The target is a bacterial TRAM domain-containing protein: MLRAVPHSARHDLILTLKSTGLRESIRLVGQRIDAFAHLRKLMGQPIHTLTQGKENTVLGFDGPTVLVATAKAPWGEPVEVADVQAALDRLSAGEEVEVTVESLGHRSAFVGAMLAQVPGAVVSKTRPRKVRIA

The starting binder is a nanobody (VHH): QVQLQESGGGLVQAGGSLRLSCAASGSTFSISNMGWYRQAPGKQREFVAISRPGGTFYAGSVKGRFTISRDNAKNTVYLQMNSLEPEDTAVYYCNVLDEGDQYWGQGTQVTVSA

Predicted structure:
Amino acid sequence: MLRAVPHSARHDLILTLKSTGLRESIRLVGQRIDAFAHLRKLMGQPIHTLTQGKENTVLGFDGPTVLVATAKAPWGEPVEVADVQAALDRLSAGEEVEVTVESLGHRSAFVGAMLAQVPGAVVSKTRPRKVRIA
Amino acid sequence: QVQLQESGGGLVQAGGSLRLSCAASGSTFSISNMGWYRQAPGKQREFVAISRPGGTFYAGSVKGRFTISRDNAKNTVYLQMNSLEPEDTAVYYCNVLDEGDQYWGQGTQVTVSA
Repeated sequence: MLRAVPHSARHDLILTLKSTGLRESIRLVGQRIDAFAHLRKLMGQPIHTLTQGKENTVLGFDGPTVLVATAKAPWGEPVEVADVQAALDRLSAGEEVEVTVESLGHRSAFVGAMLAQVPGAVVSKTRPRKVRIA
Repeated sequence: QVQLQESGGGLVQAGGSLRLSCAASGSTFSISNMGWYRQAPGKQREFVAISRPGGTFYAGSVKGRFTISRDNAKNTVYLQMNSLEPEDTAVYYCNVLDEGDQYWGQGTQVTVSA
């Protein structure tokens, strides 16, 4: 028997059913989004930053870092995947994550853009930009 | 595993030219990024040139003198180096990204004498 689940948990419900043979239920806020997998899925796609609209492209990886191309660094500068993971963990836990240096570090523009690519992410229309799962 | 074979390095007088080649083998997928880096003695490895889906890009110190090109049928990248200067002396490394994984060549020495 399948029970109705809160609207905010439906995505995770579907994933749980696929993995266990049961309907996914929502305690789904907090399902971990793997930063490496998220970033690999976005490789080669030009992604624009949320505040200034600057193009960032994931080129690949070098150990614990992701190589990110920008106009100033077309060869790709390293960003710690752990920084992206920490931000994704906050987002998955239901936090409305602020896209600022204080919240996300000196690569906040890139990290915030990666959060916005999460399925179901919603970006505030006001500044500073904030990202949450709808 | 991708294997990279560089060639074309050597000794050249200032003002001269060299052409480097790097052939990539062992990939079952299309290599997205192919490029060149260099490392002079006592210095950090630095970017020289890259060919990627967004185009070609050069370090400022070599722009206008070096040209990167690639032959996708051979999975080979070239670096044409013109108007060489003594400060271009370095070990030149081929670099590729295959399915997001980075691979490096063994390096080829370029020496530019005054």

Residues are numbered sequentially along each chain, not by an antibody scheme. The site centres on target strands carrying L59, G60, F61, D62 and L67, along with R40 in a helix and M43, P74 and W75 in loops. The nanobody meets it with its CDR2 and CDR3 loops and framework residue F47. All structures and binding outcomes here come from computation, not measurement.

## F57→Y and L97→P

Binder F57 in CDR2 rests on target P74, and binder L97 in CDR3 on target L59. With tyrosine and proline in their places, is the mutant expected to bind more tightly than the starting design?

Prediction: No, far less tightly. No reliable binding pose emerges. Proline may distort the CDR3 backbone, but the effects of the two changes cannot be separated.

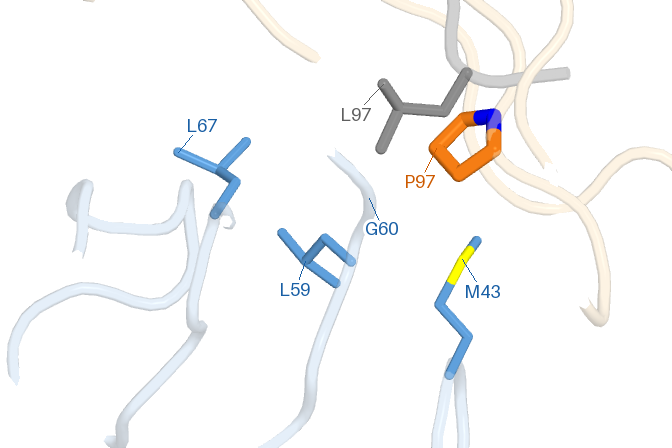
L97→P near target M43, L59, G60 and L67, with the old side chain gray, the new one orange and target residues blue. Each close-up shows one of several predicted models, with close polar atoms joined by dashes; the text goes by what most predictions agree on, which may be fewer bonds.

## D98→G

Binder D98 in CDR3 has no consistent contact with the target. In your opinion, does glycine here push the predicted affinity up or down?

Prediction: Down. The binder can no longer be placed with confidence. Glycine's flexibility may unsettle a loop whose other residues do touch the target.

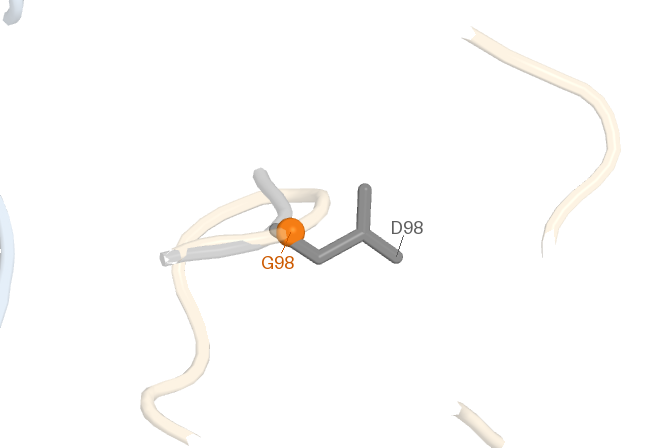
D98→G, overlaid on the earlier design's pose, with no target residue near enough to draw.

## L97→I

Binder L97, which lies against target L59, becomes its isomer isoleucine. What is your verdict on the modelled binding: tighter, looser or the same?

Prediction: Tighter, and the change is kept. I97 still touches target L59, so the contacts alone do not explain the gain. Isoleucine branches nearer the backbone and may favor an extended shape suited to the target strand.

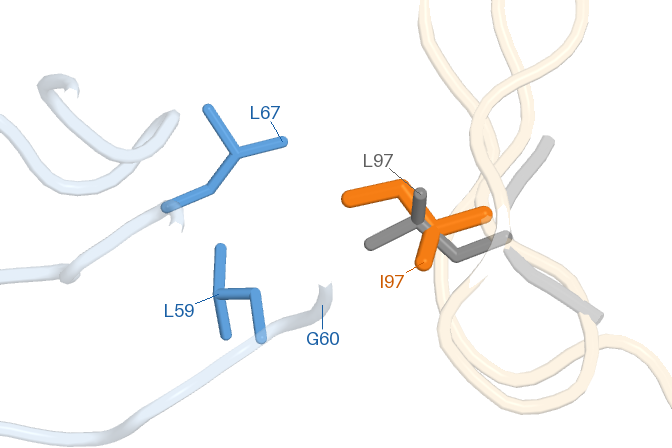
L97→I beside target L59, G60 and L67.

## Q102→R

Binder Q102 in CDR3 leans on target L67. Is the arginine mutant predicted to bind more tightly than the best design so far?

Prediction: Yes, far more tightly, and R102 is carried forward. It keeps the contact with target L67, forms a backbone-to-backbone hydrogen bond with F61, and lies against D62 in a salt bridge. Binder I97 also reaches target G60, and the starting design's salt bridge between binder D101 and target R40 reappears. The new charge pair probably helps seat CDR3 along the strand.

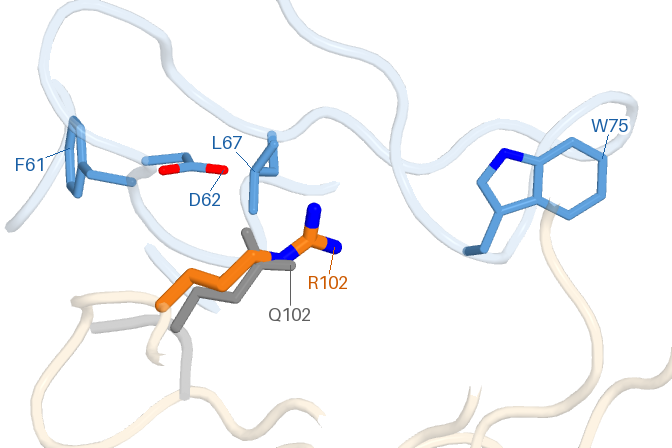
Q102→R with target F61, D62, L67 and W75.

## I97→K and R102→N

Binder I97 touches target L59 and G60, while binder R102 engages target F61, D62 and L67. Do you think lysine at 97 and asparagine at 102 move the computed affinity up or down?

Prediction: Down, a long way. The mutant finds no convincing pose. A charge against greasy L59 and the loss of a salt bridge could each contribute.

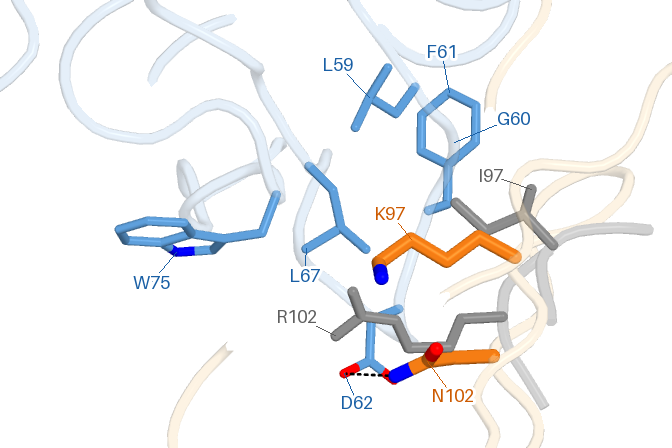
I97→K and R102→N among target L59, G60, F61, D62, L67 and W75.

## G100→S and R102→N

Binder G100 and R102 both hydrogen-bond to the backbone of target F61, and R102 also meets target D62 and L67. With serine at 100 and asparagine at 102, is predicted binding tighter, looser or the same?

Prediction: Much looser, with no dependable pose. Both mutants containing N102 fare badly, which casts suspicion on it, though neither tests it alone.

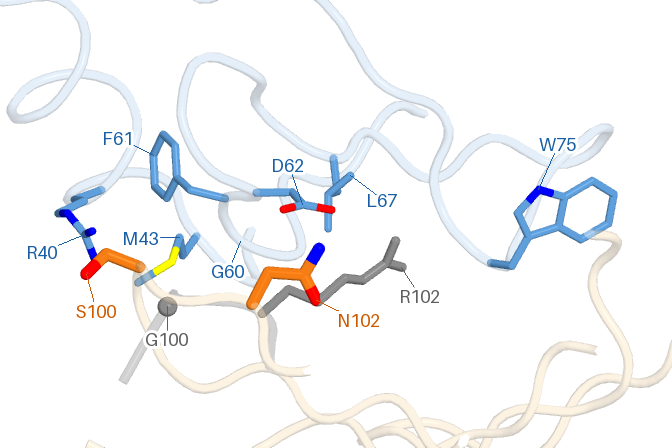
G100→S and R102→N, overlaid on the earlier pose, with target R40, M43, G60, F61, D62, L67 and W75.

## F57→D

The ring of binder F57 sits against target P74. Is an aspartate mutant expected to hold the target more tightly than the best design so far?

Prediction: No, much less tightly. Its placement becomes uncertain. Aromatic rings stack well on proline, and a short, charged side chain likely makes a poor substitute.

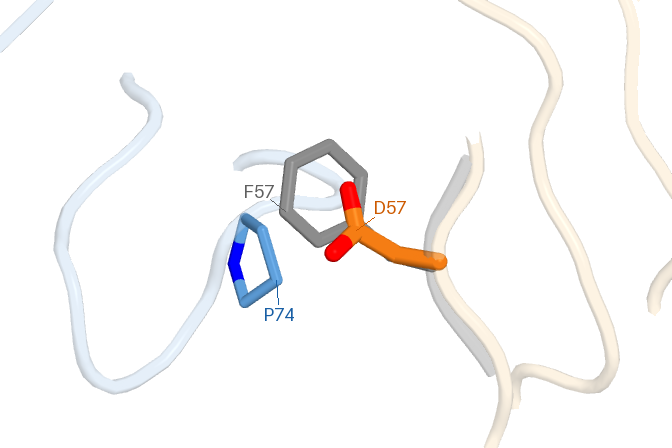
F57→D next to target P74.

## F57→M

Binder F57, the partner of target P74, now becomes methionine, which is also hydrophobic. Would you say the modelled affinity goes up or down?

Prediction: Sharply down, again without a trustworthy pose. Taken with the aspartate result, this suggests that the flat ring matters beyond simply being greasy.

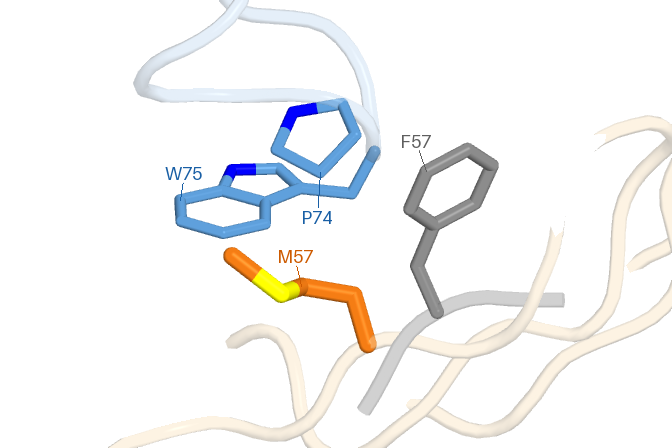
F57→M near target P74 and W75.

## S32→R

Binder S32 in CDR1 only grazes target L59. What is your call on arginine here: tighter, looser or unchanged binding in the model?

Prediction: Looser. R32 finds no lasting partner, and binder I97 loses touch with target G60. The bulky side chain may disturb nearby packing while adding nothing of its own.

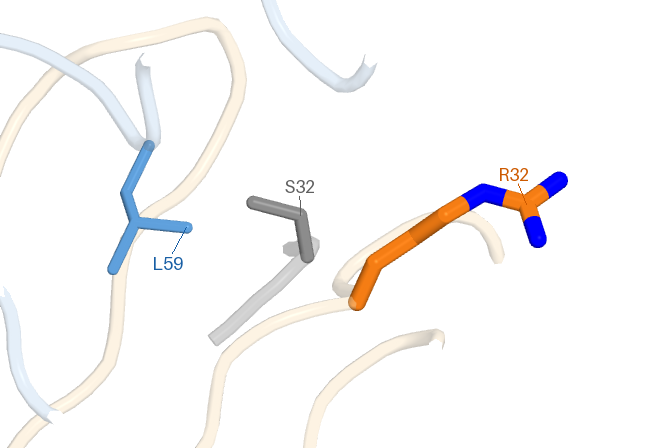
S32→R beside target L59.

## S32→T and R52→K

Binder S32 brushes target L59, while binder R52 in CDR2 lies on L59 and hydrogen-bonds to the backbone of target P74. With threonine at 32 and lysine at 52, is binding predicted to be tighter than in the best design so far?

Prediction: No, about as tight, and neither change is kept. T32 makes no stable contact, and K52 rests on target P74 without the hydrogen bond. Lysine, also long and positive, seems a workable stand-in, at least alongside T32.

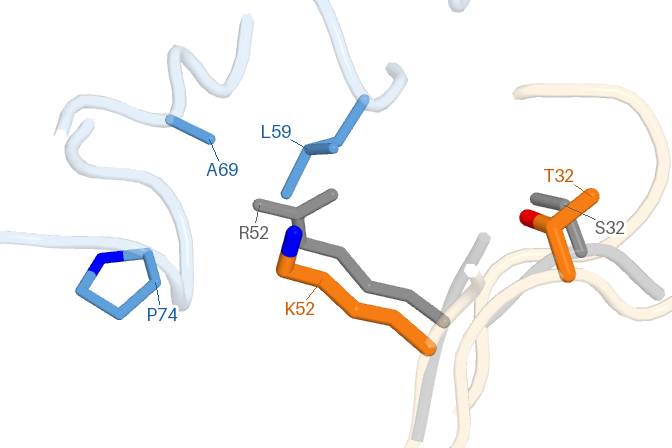
S32→T and R52→K with target L59, A69 and P74.

## D101→H

Binder D101 in CDR3 forms a salt bridge with target R40. In your view, does histidine send the expected affinity up or down?

Prediction: Far down. H101 merely skims target F61, and binder I97 comes away from target G60. Removing the negative charge probably costs this loop an anchor.

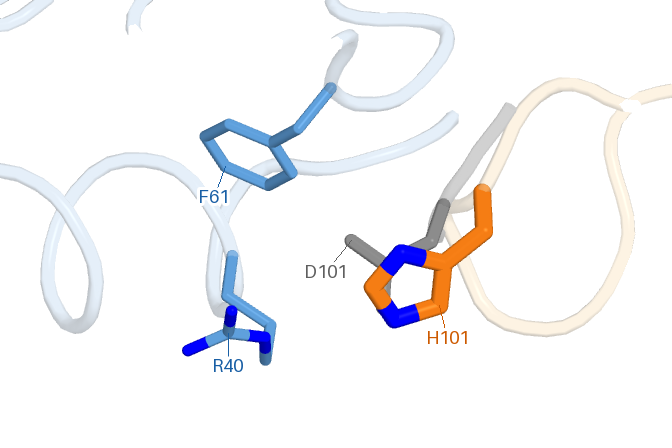
D101→H near target R40 and F61.

## E99→D and G100→V

Binder E99 has a backbone hydrogen bond to target R40, and binder G100 has one to target F61. What is your verdict on aspartate at 99 and valine at 100: tighter, looser or the same computed binding?

Prediction: Tighter, and both changes are kept. D99 retains the hydrogen bond and nestles against target R40 and M43, while V100 hardly meets F61. Binder N33 gains packing and a hydrogen bond with target L59, and binder R52 reaches target A69, although binder D101 loses its salt bridge. The interface appears to settle into a broader fit, for which neither change alone can be credited.

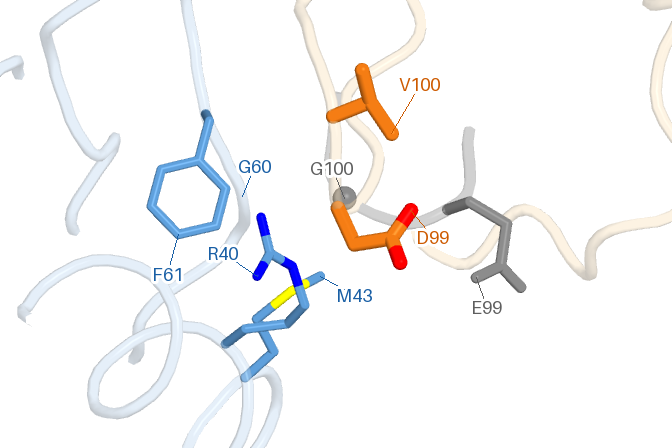
E99→D and G100→V with target R40, M43, G60 and F61.

## R52→G

Binder R52 now spans target L59, A69 and the backbone of P74. Is the glycine mutant modelled to bind more tightly than the best design so far?

Prediction: No, less tightly. G52 has no firm contact, binder P53 leaves target G44, and binder R102 leaves target L67. The long side chain evidently may support packing well beyond its own position.

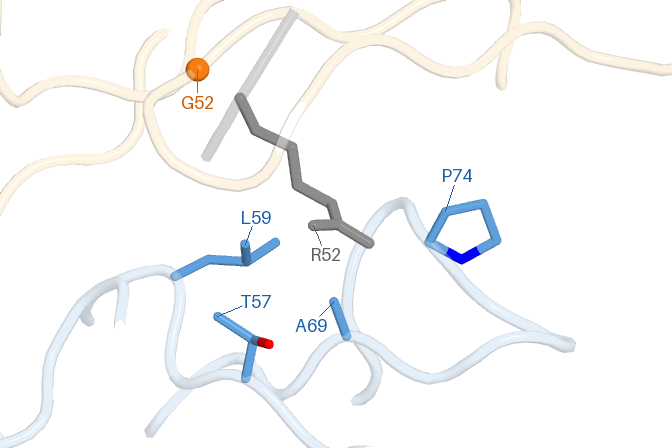
R52→G with target T57, L59, A69 and P74.

## R52→P

Proline replaces the same binder arginine, which touches target L59, A69 and P74. Which way do you expect the predicted affinity to move?

Prediction: Steeply down. The same contacts vanish as with glycine, so they do not explain the larger drop. Proline's rigid ring may also strain CDR2.

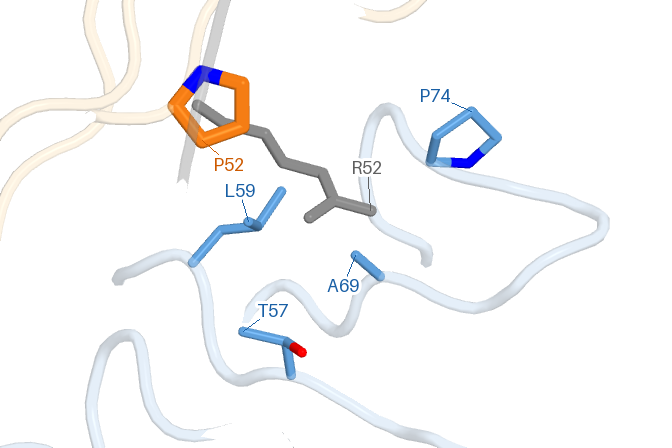
R52→P near target T57, L59, A69 and P74.

## R52→V

Valine, short and hydrophobic, takes the place of binder R52 opposite target L59, A69 and P74. Is the computed binding tighter, looser or the same?

Prediction: Far looser, with no credible pose. Valine's side chain cannot donate a hydrogen bond, and its branching may fit this loop worse than glycine does.

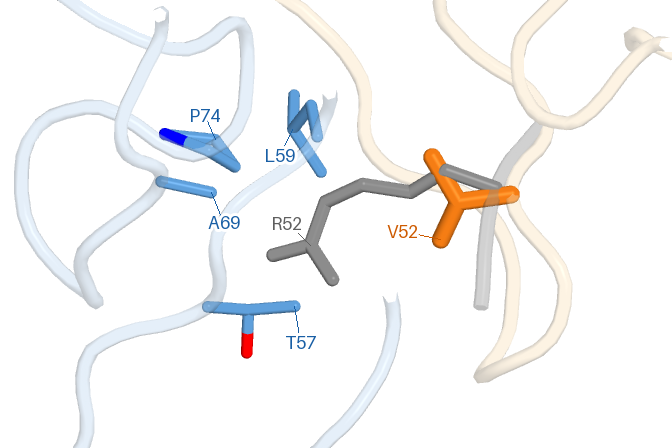
R52→V, overlaid on the earlier pose, with target T57, L59, A69 and P74.

## R102→F

Binder R102 bonds to the backbone of target F61 and lies against D62 and L67, by now without the salt bridge. Is the phenylalanine mutant predicted to bind more tightly than the best design so far?

Prediction: No, far less tightly. No well-defined complex emerges. A rigid, nonpolar ring probably suits acidic target D62 less well than a flexible, positive side chain does.

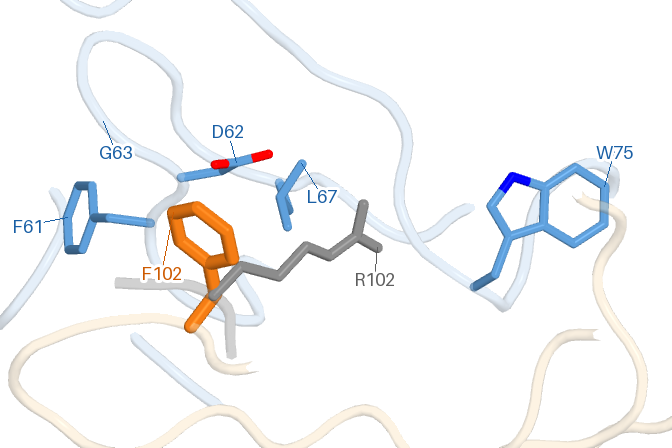
R102→F, overlaid on the earlier pose, with target F61, D62, G63, L67 and W75.

## What the target wants

The best design overall carries L97→I, E99→D, G100→V and Q102→R, and is predicted to bind far better than the start, with a confidently modelled interface.

Its sequence is: QVQLQESGGGLVQAGGSLRLSCAASGSTFSISNMGWYRQAPGKQREFVAISRPGGTFYAGSVKGRFTISRDNAKNTVYLQMNSLEPEDTAVYYCNVIDDVDRYWGQGTQVTVSA

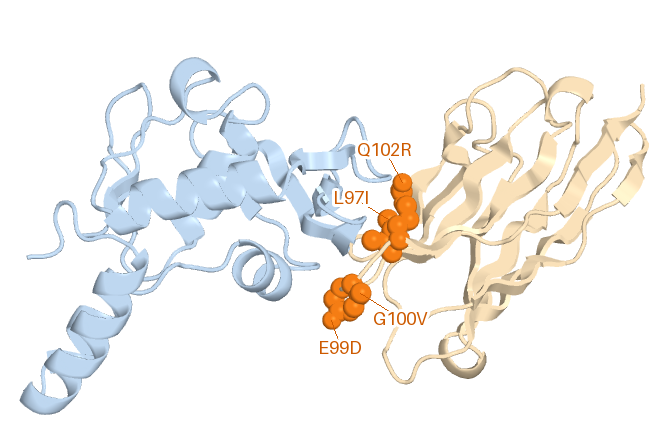
The final complex, with the target pale blue, the binder pale orange and side chains that differ from the start as orange spheres.

The predictions favor a CDR3 that lies along the target strand, with binder D98 and R102 hydrogen-bonding backbone to backbone with target F61. They favor isoleucine at 97 against target L59, G60 and L67, and arginine at 102 beside target D62. Binder D99 and V100 are favored as a pair, with D99 against target R40 and M43. Aspartate at 101 is preferred to histidine, though that comparison predates its shift to the backbone of target G63, near the like charge of D62.

In CDR2, the predictions favor a long, positive side chain at 52 and phenylalanine at 57, both reaching target P74. Binder F47 and I50 on target W75, N33 on target L59 and P53 on target G44 complete the interface, but no mutant tests them.

The predictions argue against short side chains at 52, losing the ring at 57, arginine at 32 and giving up arginine at 102. Proline or lysine at 97 is suspect, although each appears only alongside another change. Glycine at 98 is also best avoided, since even a residue with no consistent contact may help a binding loop hold its shape.